Fitting an antibody to a MaoC-like domain protein from bacteria

Picture an arginine at the edge of a protein surface, positively charged, with greasy phenylalanines in the same patch. An antibody that sits here has to satisfy a charge and a hydrophobic surface at once. That arginine belongs to our target, a bacterial MaoC-like domain-containing protein. Around it the site also offers methionines, a few lysines and some acidic residues, spread over helices, strands and loops.

Our binder is an antibody Fv, a heavy-chain and a light-chain variable domain. We change it a little at a time, always starting from the best design so far, which I call the incumbent. Everything here is computed, not measured: we judge binding from predicted structures of the complex and how convincing their interfaces look. Residues are numbered straight along each chain, not by an antibody scheme.

The target reads: MNGMSKQVYYEDIQIGYTLPVLIKHPTPRQLVMWAGASGEFSEMHYDKDFALRMGFPGIIVHGMLMASFLAQLITNWMGECGNLKKIKTVNRQFVLVDQEIYCNGKVIEKYEKDNEHLIKFEIWVEDQKRERCVTGEAIVSLTSQEMN
The starting antibody reads: VH: QVQLQQSDAELVKPGASVKISCKASGYSFTEFDMHWVKQKPEQGLEWIGYIDPEDGEAKYNEKFKGKATLTADKSSSTAYMQLNSLTSEDSAVYFCKMDEFLYWGQGTTLTVSS VL: DIVMTQSQKFMSTSLGNRVSVTCKASQNVGSFLAWFQQKPGQSPKTLIYSANTRFSGVPDRFTGSGSGTDFTLTINNVQSEDLAEYFCQQDYSYPLTFGGGTKLEIK

Predicted starting complex, target first:
Amino acid sequence: MNGMSKQVYYEDIQIGYTLPVLIKHPTPRQLVMWAGASGEFSEMHYDKDFALRMGFPGIIVHGMLMASFLAQLITNWMGECGNLKKIKTVNRQFVLVDQEIYCNGKVIEKYEKDNEHLIKFEIWVEDQKRERCVTGEAIVSLTSQEMN
Amino acid sequence: QVQLQQSDAELVKPGASVKISCKASGYSFTEFDMHWVKQKPEQGLEWIGYIDPEDGEAKYNEKFKGKATLTADKSSSTAYMQLNSLTSEDSAVYFCKMDEFLYWGQGTTLTVSS
Amino acid sequence: DIVMTQSQKFMSTSLGNRVSVTCKASQNVGSFLAWFQQKPGQSPKTLIYSANTRFSGVPDRFTGSGSGTDFTLTINNVQSEDLAEYFCQQDYSYPLTFGGGTKLEIK
Repeated sequence: MNGMSKQVYYEDIQIGYTLPVLIKHPTPRQLVMWAGASGEFSEMHYDKDFALRMGFPGIIVHGMLMASFLAQLITNWMGECGNLKKIKTVNRQFVLVDQEIYCNGKVIEKYEKDNEHLIKFEIWVEDQKRERCVTGEAIVSLTSQEMN
Repeated sequence: QVQLQQSDAELVKPGASVKISCKASGYSFTEFDMHWVKQKPEQGLEWIGYIDPEDGEAKYNEKFKGKATLTADKSSSTAYMQLNSLTSEDSAVYFCKMDEFLYWGQGTTLTVSS
Repeated sequence: DIVMTQSQKFMSTSLGNRVSVTCKASQNVGSFLAWFQQKPGQSPKTLIYSANTRFSGVPDRFTGSGSGTDFTLTINNVQSEDLAEYFCQQDYSYPLTFGGGTKLEIK
């Protein structure tokens, strides 16, 4: 859906709600595009011989690219009136290029602060073995239906 | 080729401050958090905290809040740890570490002598 | 804070033997556990992450197992260069915490 999708309101969300899974398949081409856009040109992302010599299992996906997918997971869901306030991730396991990955989120807190209606997510990326390769948290402000 | 090169051993007096450096090479410095670990022979390993070199945010073990200050300089690919109000309990080897479990620096020995 | 306990502080073995180093977490850490090797006078080196995944370049004779609270590092066919101290570390939650270490001696 484009950026004109249905607005998600604070009152609609319960603790324990899970986001629709976002499926990604980072390709070598996508890693090159990310490197160009971000400036992250560490050789483990494009030079297999280098990656192996340095102890990596092969060409690996950028941690920040996976964090960007988790941000996309949330922004695709929250609508135009939502605001992603904070996202922090922790790299747990390497993801080889050309592997399918699954971006997930679950609401763990719901609270108000400084006149904002805030939702805190546990977020994570899983590989095909269902192992969590990236974990983290995100904070989103949503519009209140009762205050509009 | 990933290398974390730490500054030389330090001998300092109680009450002083010290700043230990960790210069990264062989990878994009901002891609991974830089962690710091304290090692004493009889007390083992203690995690001090990390610095996110992309945005300068740090997270500390509560035990080291006020003792340690973590910073990073993107232009020199160097992380720093400042230790304040030094006592003999701060005498240890300090390591920088790339992310939670990847690569370790060679260590910097700090001796606080009265 | 999650307490990591390595009950065996010292272990002694002979070349070619199999040895197991244990690590117990005070609460469930899933598979978020690493093993490090520290040889005398050196910095630690990563052996295993995610409980059972060998870091690239680590010999096959090192294997990690376990999940939740009980973890084991197994060294098959012990070599002279395995003389070291072995530490576990949980990376499930901050603060990161380490086991007390197990020193392996080779007769």

At the start, the prediction does not settle on one reliable way for this antibody to sit on the target. So for now we know the chemistry of each mutation, but not what it touches.

The first round is heavy-chain F32S, in the first heavy-chain loop. Predicted affinity is lower, and the incumbent stays. Phenylalanine is large and aromatic, serine small and polar, so the loss of greasy bulk may be what hurts. With no reliable placement before or after, no contact can confirm that.

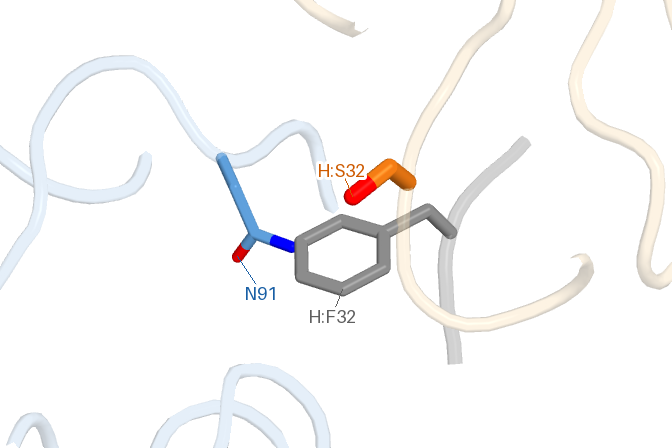
Close-up of heavy-chain F32S, with the old side chain in gray, the new one in orange and the target's Asn91 in blue. Each close-up shows one of several predicted models, with close polar atoms joined by dashes; only those that persist from model to model count as bonds in the text.

Next comes heavy-chain E100D + L102T, both in the third heavy-chain loop. Predicted affinity is about unchanged, so neither mutation is kept. Aspartate keeps the negative charge of glutamate on a shorter side chain, while threonine is smaller and more polar than leucine. The antibody still has no dependable placement, so the contacts cannot tell us whether the two changes are both neutral or cancel out.

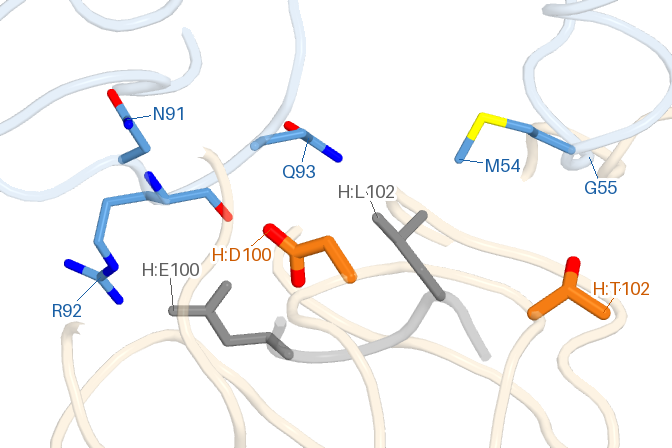
Close-up of heavy-chain E100D + L102T, the old binder laid onto the new pose, with the target's Met54, Gly55, Asn91, Arg92 and Gln93.

In the third round, E100D returns with a partner in the first light-chain loop: heavy-chain E100D + light-chain F32E. This time predicted affinity is lower, and the incumbent stands. Light-chain position 32 trades a neutral aromatic ring for a negative charge, which may be unwelcome there. The two mutations arrive together, though, and no reliable contacts exist to separate them.

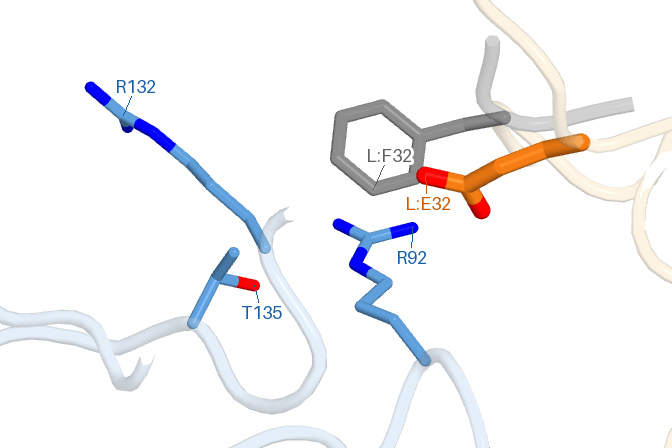
Close-up of light-chain F32E, with the target's Arg92, Arg132 and Thr135.

Now try heavy-chain E57L + light-chain F32M. The first sits in the second heavy-chain loop and swaps an acid for a greasy side chain; the second replaces an aromatic ring with a flexible, still greasy chain. The prediction gives lower affinity again, and both are dropped. The placement remains unclear, so the contacts offer no explanation.

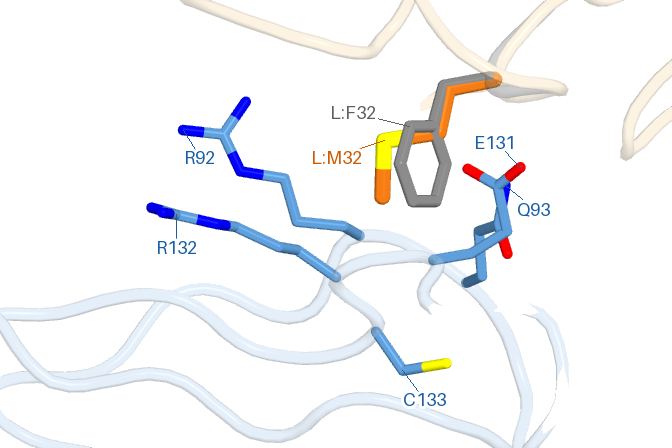
Close-up of light-chain F32M, the old binder laid onto the new pose, with the target's Arg92, Gln93, Glu131, Arg132 and Cys133.

Heavy-chain D33P + L102I follows, one mutation in the first loop and one in the third. Predicted affinity is higher, and this pair becomes the new incumbent. We can now read some contacts: Ile102 rests against the target's Phe56, a natural match of greasy surfaces, while Pro33 makes no lasting contact. That match may help, but the round does not say which mutation deserves the credit.

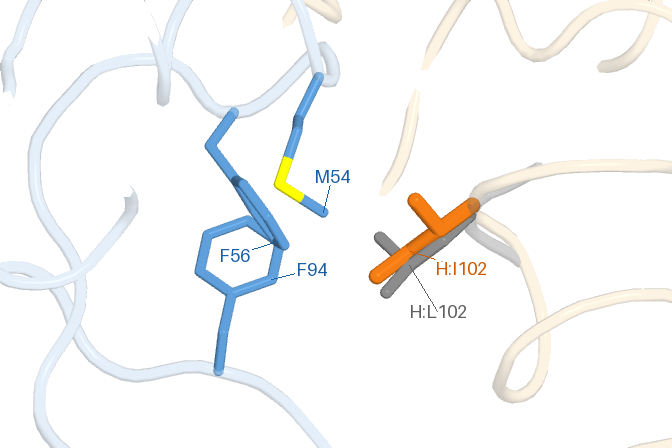
Close-up of heavy-chain L102I, the old binder laid onto the new pose, with the target's Met54, Phe56 and Phe94.

Heavy-chain F32L + light-chain Y49V is next. Predicted affinity barely moves, so the incumbent holds. Heavy-chain position 32 touches the target's Met44 either way, as phenylalanine or as leucine. Light-chain position 49, a framework residue, touches Pro57 and Phe94 as tyrosine but only Phe94 as valine. Elsewhere, heavy-chain Val2 reaches the target's Phe50 and Glu31 reaches Met44. Perhaps these gains offset the lost proline contact.

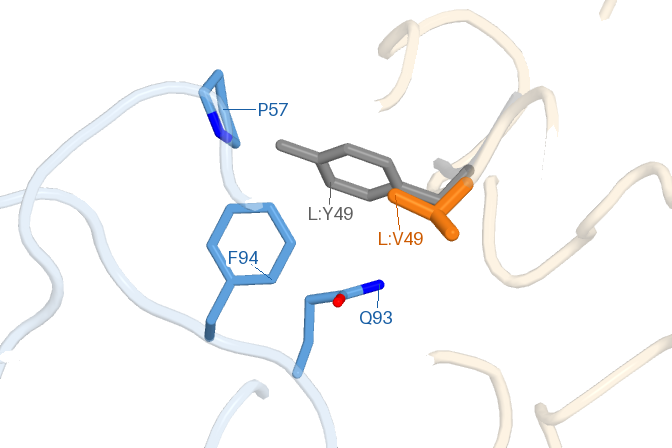
Close-up of light-chain Y49V, with the target's Pro57, Gln93 and Phe94.

Then we have light-chain D91N, in the third light-chain loop. Predicted affinity rises, and the mutation is carried forward. Before and after, the backbone at position 91 hydrogen-bonds to the target's Arg92. The new asparagine side chain adds a hydrogen bond to the backbone of that same arginine. Light-chain Phe32 also gains contact with Gln93, while Asn52 loses its hydrogen bond to Lys129. You might expect an acid to be the better neighbor for an arginine, but this aspartate forms no salt bridge with it, and a neutral amide may simply fit the spot better.

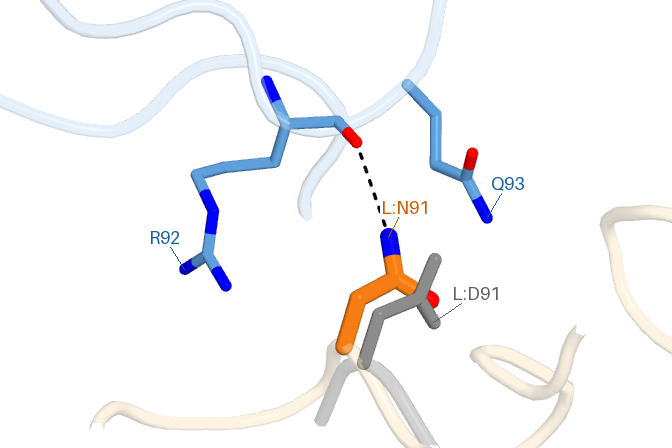
Close-up of light-chain D91N, with the target's Arg92 and Gln93.

One residue along is light-chain Y92W. The forecast is about the same affinity, and the incumbent keeps its tyrosine. Tyrosine only grazes the target's Arg92, and so does tryptophan. Swapping one large aromatic for another at the margin of the interface probably changes little.

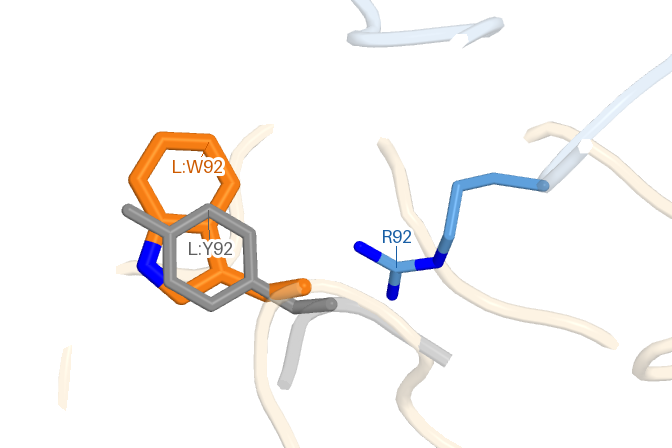
Close-up of light-chain Y92W, with the target's Arg92.

Back in the first light-chain loop, we test F32L alone. Again there is no real change in predicted affinity, and leucine is not kept. The phenylalanine lies against the target's Gln93, Glu131 and Arg132; leucine keeps only Glu131. Elsewhere, heavy-chain Tyr50 picks up Val90 and Glu57 forms a salt bridge with Lys86, while the backbone of light-chain Ser50 loses its hydrogen bond to Lys129. These gains and losses may balance.

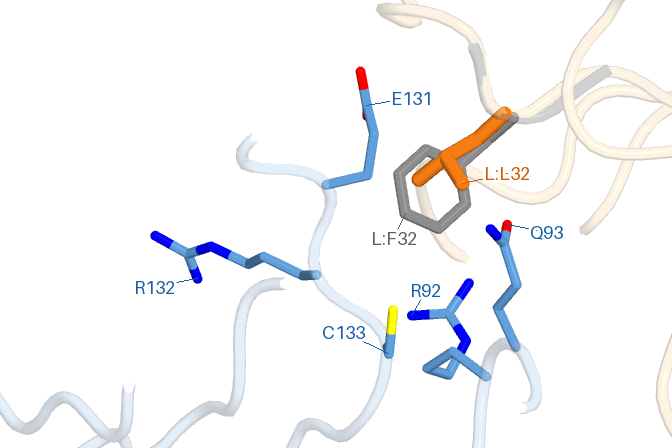
Close-up of light-chain F32L, with the target's Arg92, Gln93, Glu131, Arg132 and Cys133.

Position 32 comes up again in light-chain F32N + F55L, the second mutation lying in the second light-chain loop. Predicted affinity is much higher, and both mutations join the incumbent. Asn32 touches only the target's Glu131, just as leucine did, so the number of contacts is not the point; a small, neutral, polar side chain may suit that acidic neighbor better than a greasy one. Leu55 shifts from the target's Gly55 to Phe94. Around them, heavy-chain Phe32 gains Phe56, heavy-chain Tyr50 gains Val90 and light-chain Tyr49 gains Gln93. In exchange, heavy-chain Phe101 leaves Phe94, and the backbone of light-chain Ser31 loses a hydrogen bond to Glu131. The two mutations came together, so their shares are unknown.

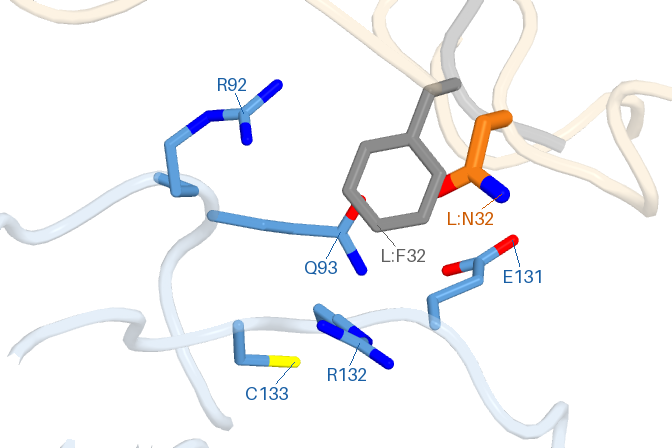
Close-up of light-chain F32N, with the target's Arg92, Gln93, Glu131, Arg132 and Cys133.

Heavy-chain Y50W + light-chain Y94F swaps aromatics for aromatics. Predicted affinity is about level, and the incumbent remains. Trp50 still lies against the target's Val90. At light-chain position 94, phenylalanine gives up tyrosine's hydrogen bond to Arg92 but keeps its contact with that residue. Heavy-chain Tyr103 also loses a hydrogen bond to the backbone of Met54. Keeping both aromatic contacts may be what preserves the result.

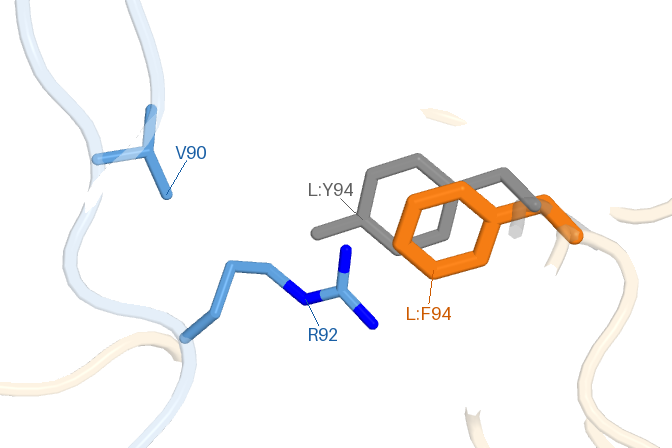
Close-up of light-chain Y94F, with the target's Val90 and Arg92.

The following round, light-chain L55F + N91D, puts the starting residues back at two positions. Predicted affinity is much lower, and the incumbent keeps Leu55 and Asn91. Neither position loses its own contacts: Phe55 touches the target's Phe94 and also Gly55, and the backbone at 91 still bonds to Arg92. Light-chain Thr53 even gains a hydrogen bond to Lys129. The losses are nearby, where heavy-chain Ile102 leaves Phe94 and light-chain Tyr49 leaves Pro57 and Gln93. The bulkier ring may disturb its neighbors, but the pair cannot be pulled apart.

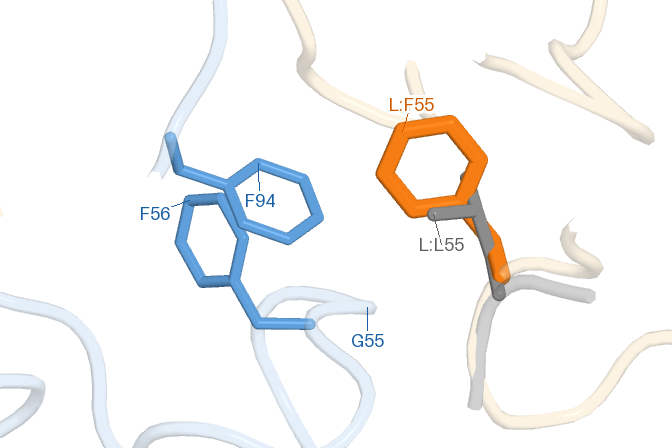
Close-up of light-chain L55F, with the target's Gly55, Phe56 and Phe94.

Heavy-chain D99N, in the third loop, removes a negative charge and little else. It leaves predicted affinity about where it was, so aspartate stays. That aspartate only brushes the target's Asn91, Arg92 and Phe94, and asparagine has no lasting contact at all. Heavy-chain Tyr27 gains Met54, and Glu31 gains Met44 plus a hydrogen bond to the backbone of Gly63, while light-chain Leu55 leaves Phe94. With so weak a contact to begin with, a small effect is unsurprising.

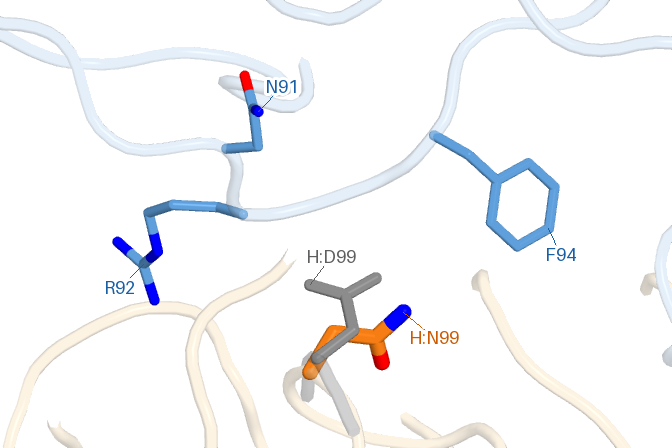
Close-up of heavy-chain D99N, with the target's Asn91, Arg92 and Phe94.

Light-chain Y49K comes next. Here predicted affinity is lower, and tyrosine is retained. Tyr49 rests against the target's Pro57, Gln93 and Phe94. Lysine hydrogen-bonds to Gln93 and still touches Phe94, but it misses Pro57. Light-chain Thr53 gains a hydrogen bond to Lys129, Ser50 loses one to the same lysine, and heavy-chain Phe32 loses Phe56. Valine also missed Pro57 in its earlier round without an overall penalty, so the added positive charge may matter more than the missing proline.

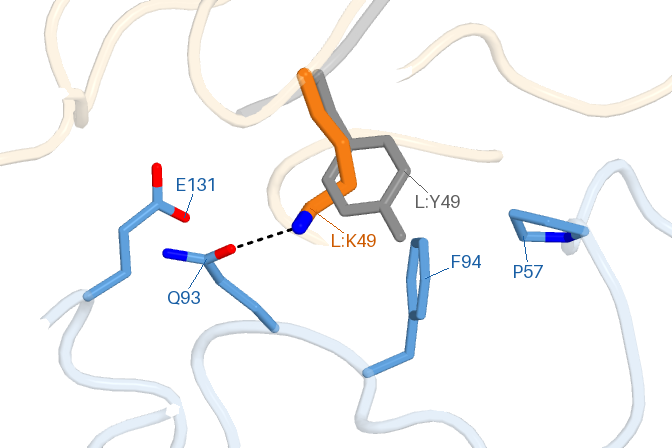
Close-up of light-chain Y49K, with the target's Pro57, Gln93, Phe94 and Glu131.

Heavy-chain I102L restores the original leucine. The computed affinity is nearly identical, and isoleucine remains in the incumbent. Both residues lie against the target's Phe56 and Phe94. Heavy-chain Phe101 regains Phe94, while light-chain Leu55 moves from Phe94 to Gly55. The two side chains are equally greasy and the same size, which probably explains the tie.

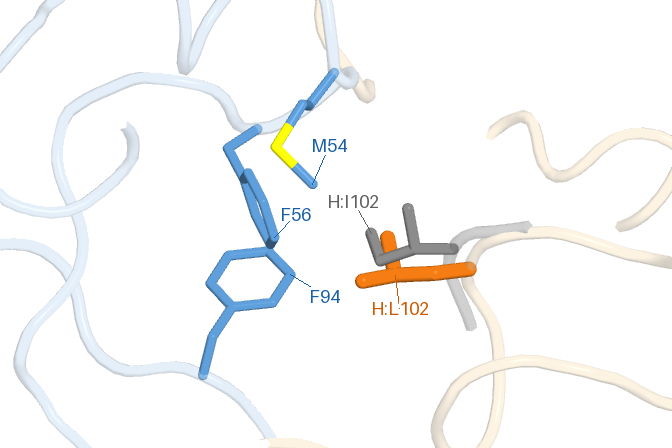
Close-up of heavy-chain I102L, with the target's Met54, Phe56 and Phe94.

We return to position 99 with heavy-chain D99G. Predicted affinity is higher, and glycine enters the incumbent. Like asparagine, it makes no lasting contact with the target. Tyr27 and Glu31 of the heavy chain now reach Met44, and Glu31 hydrogen-bonds to the backbone of Gly63. Against that, heavy-chain Phe32 leaves Met44, and Tyr103 loses hydrogen bonds to the backbones of Arg53 and Met54. Losing the charge cannot be the whole story, since asparagine lost it too. Glycine's lack of a side chain may let the loop settle better, but the contacts do not prove it.

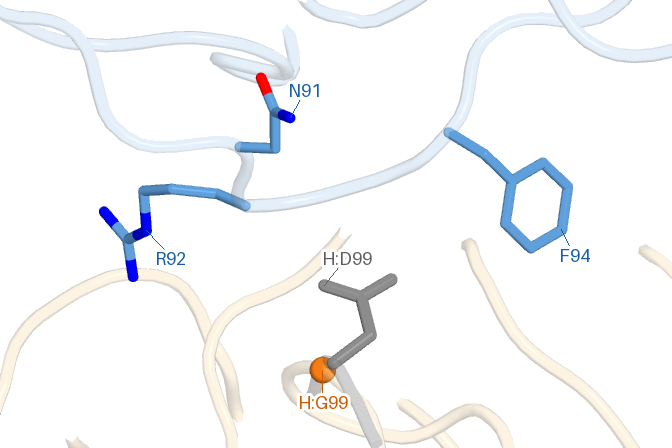
Close-up of heavy-chain D99G, with the target's Asn91, Arg92 and Phe94.

Now light-chain L55I + Y94D. Predicted affinity is far lower, and the incumbent is unchanged. Ile55 keeps its predecessor's contact with the target's Gly55. Asp94 forms a salt bridge with Arg92, but tyrosine's hydrogen bond and aromatic contact are gone. Heavy-chain Phe32 gains Met44 but loses Ile60, Tyr103 gains contact with Met54 and a hydrogen bond to its backbone, Tyr27 loses Met44, and Glu31 loses its bond to the backbone of Gly63. Phenylalanine at 94 kept the aromatic contact and held level, so the missing ring may cost more than the salt bridge returns. Again, the pair hides each mutation's share.

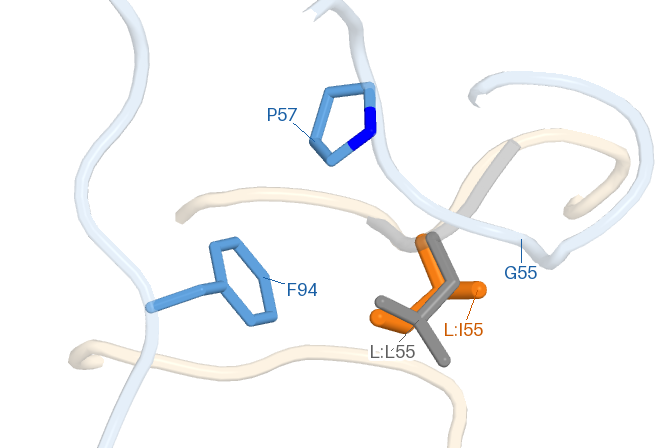
Close-up of light-chain L55I, with the target's Gly55, Pro57 and Phe94.

That leaves the design from the D99G round as the best overall. It carries D33P + D99G + L102I in the heavy chain and F32N + F55L + D91N in the light chain. Its predicted affinity is far higher than the starting antibody's, and its predicted interface is now a confident one. Whether it binds in a test tube is unknown.

The best design reads: VH: QVQLQQSDAELVKPGASVKISCKASGYSFTEFPMHWVKQKPEQGLEWIGYIDPEDGEAKYNEKFKGKATLTADKSSSTAYMQLNSLTSEDSAVYFCKMGEFIYWGQGTTLTVSS VL: DIVMTQSQKFMSTSLGNRVSVTCKASQNVGSNLAWFQQKPGQSPKTLIYSANTRLSGVPDRFTGSGSGTDFTLTINNVQSEDLAEYFCQQNYSYPLTFGGGTKLEIK

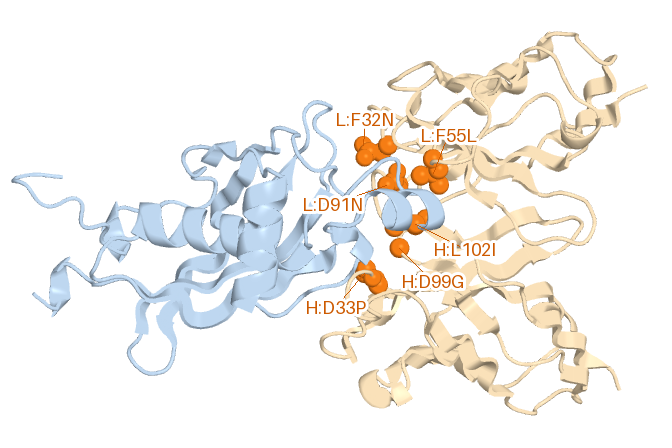
The whole complex of the best design, target in pale blue and binder in pale orange, with the side chains that differ from the start as orange spheres.

So what does this target want from a binder? The predictions favor greasy side chains at the tip of the third heavy-chain loop, where Phe101 and Ile102 meet the target's Phe56 and Phe94. Isoleucine and leucine look interchangeable at 102. Beside them, glycine is favored at 99, where asparagine gained nothing over aspartate. In the first loop, position 32 seems to want greasy bulk: serine looked worse, while leucine, tested with a partner, held level.

The target's positive charges call for acids in the right places. In the best design, heavy-chain Asp52 and Asp55 form salt bridges with Lys88, and Glu100 forms one with Arg92. The two aspartates were never varied, and Glu100 was only changed alongside other mutations, so their value is inferred from the contacts alone.

An acid near Arg92 is not automatically good, however. Light-chain position 94 appears to want an aromatic ring there, and 91 a neutral asparagine. Tyrosine at 49 is worth keeping, and lysine worth avoiding. Near Glu131, position 32 seems to favor a small, neutral, polar residue over glutamate or a greasy chain, and position 55 seems to favor leucine. Both of those preferences rest on paired mutations, so test them singly before leaning on them.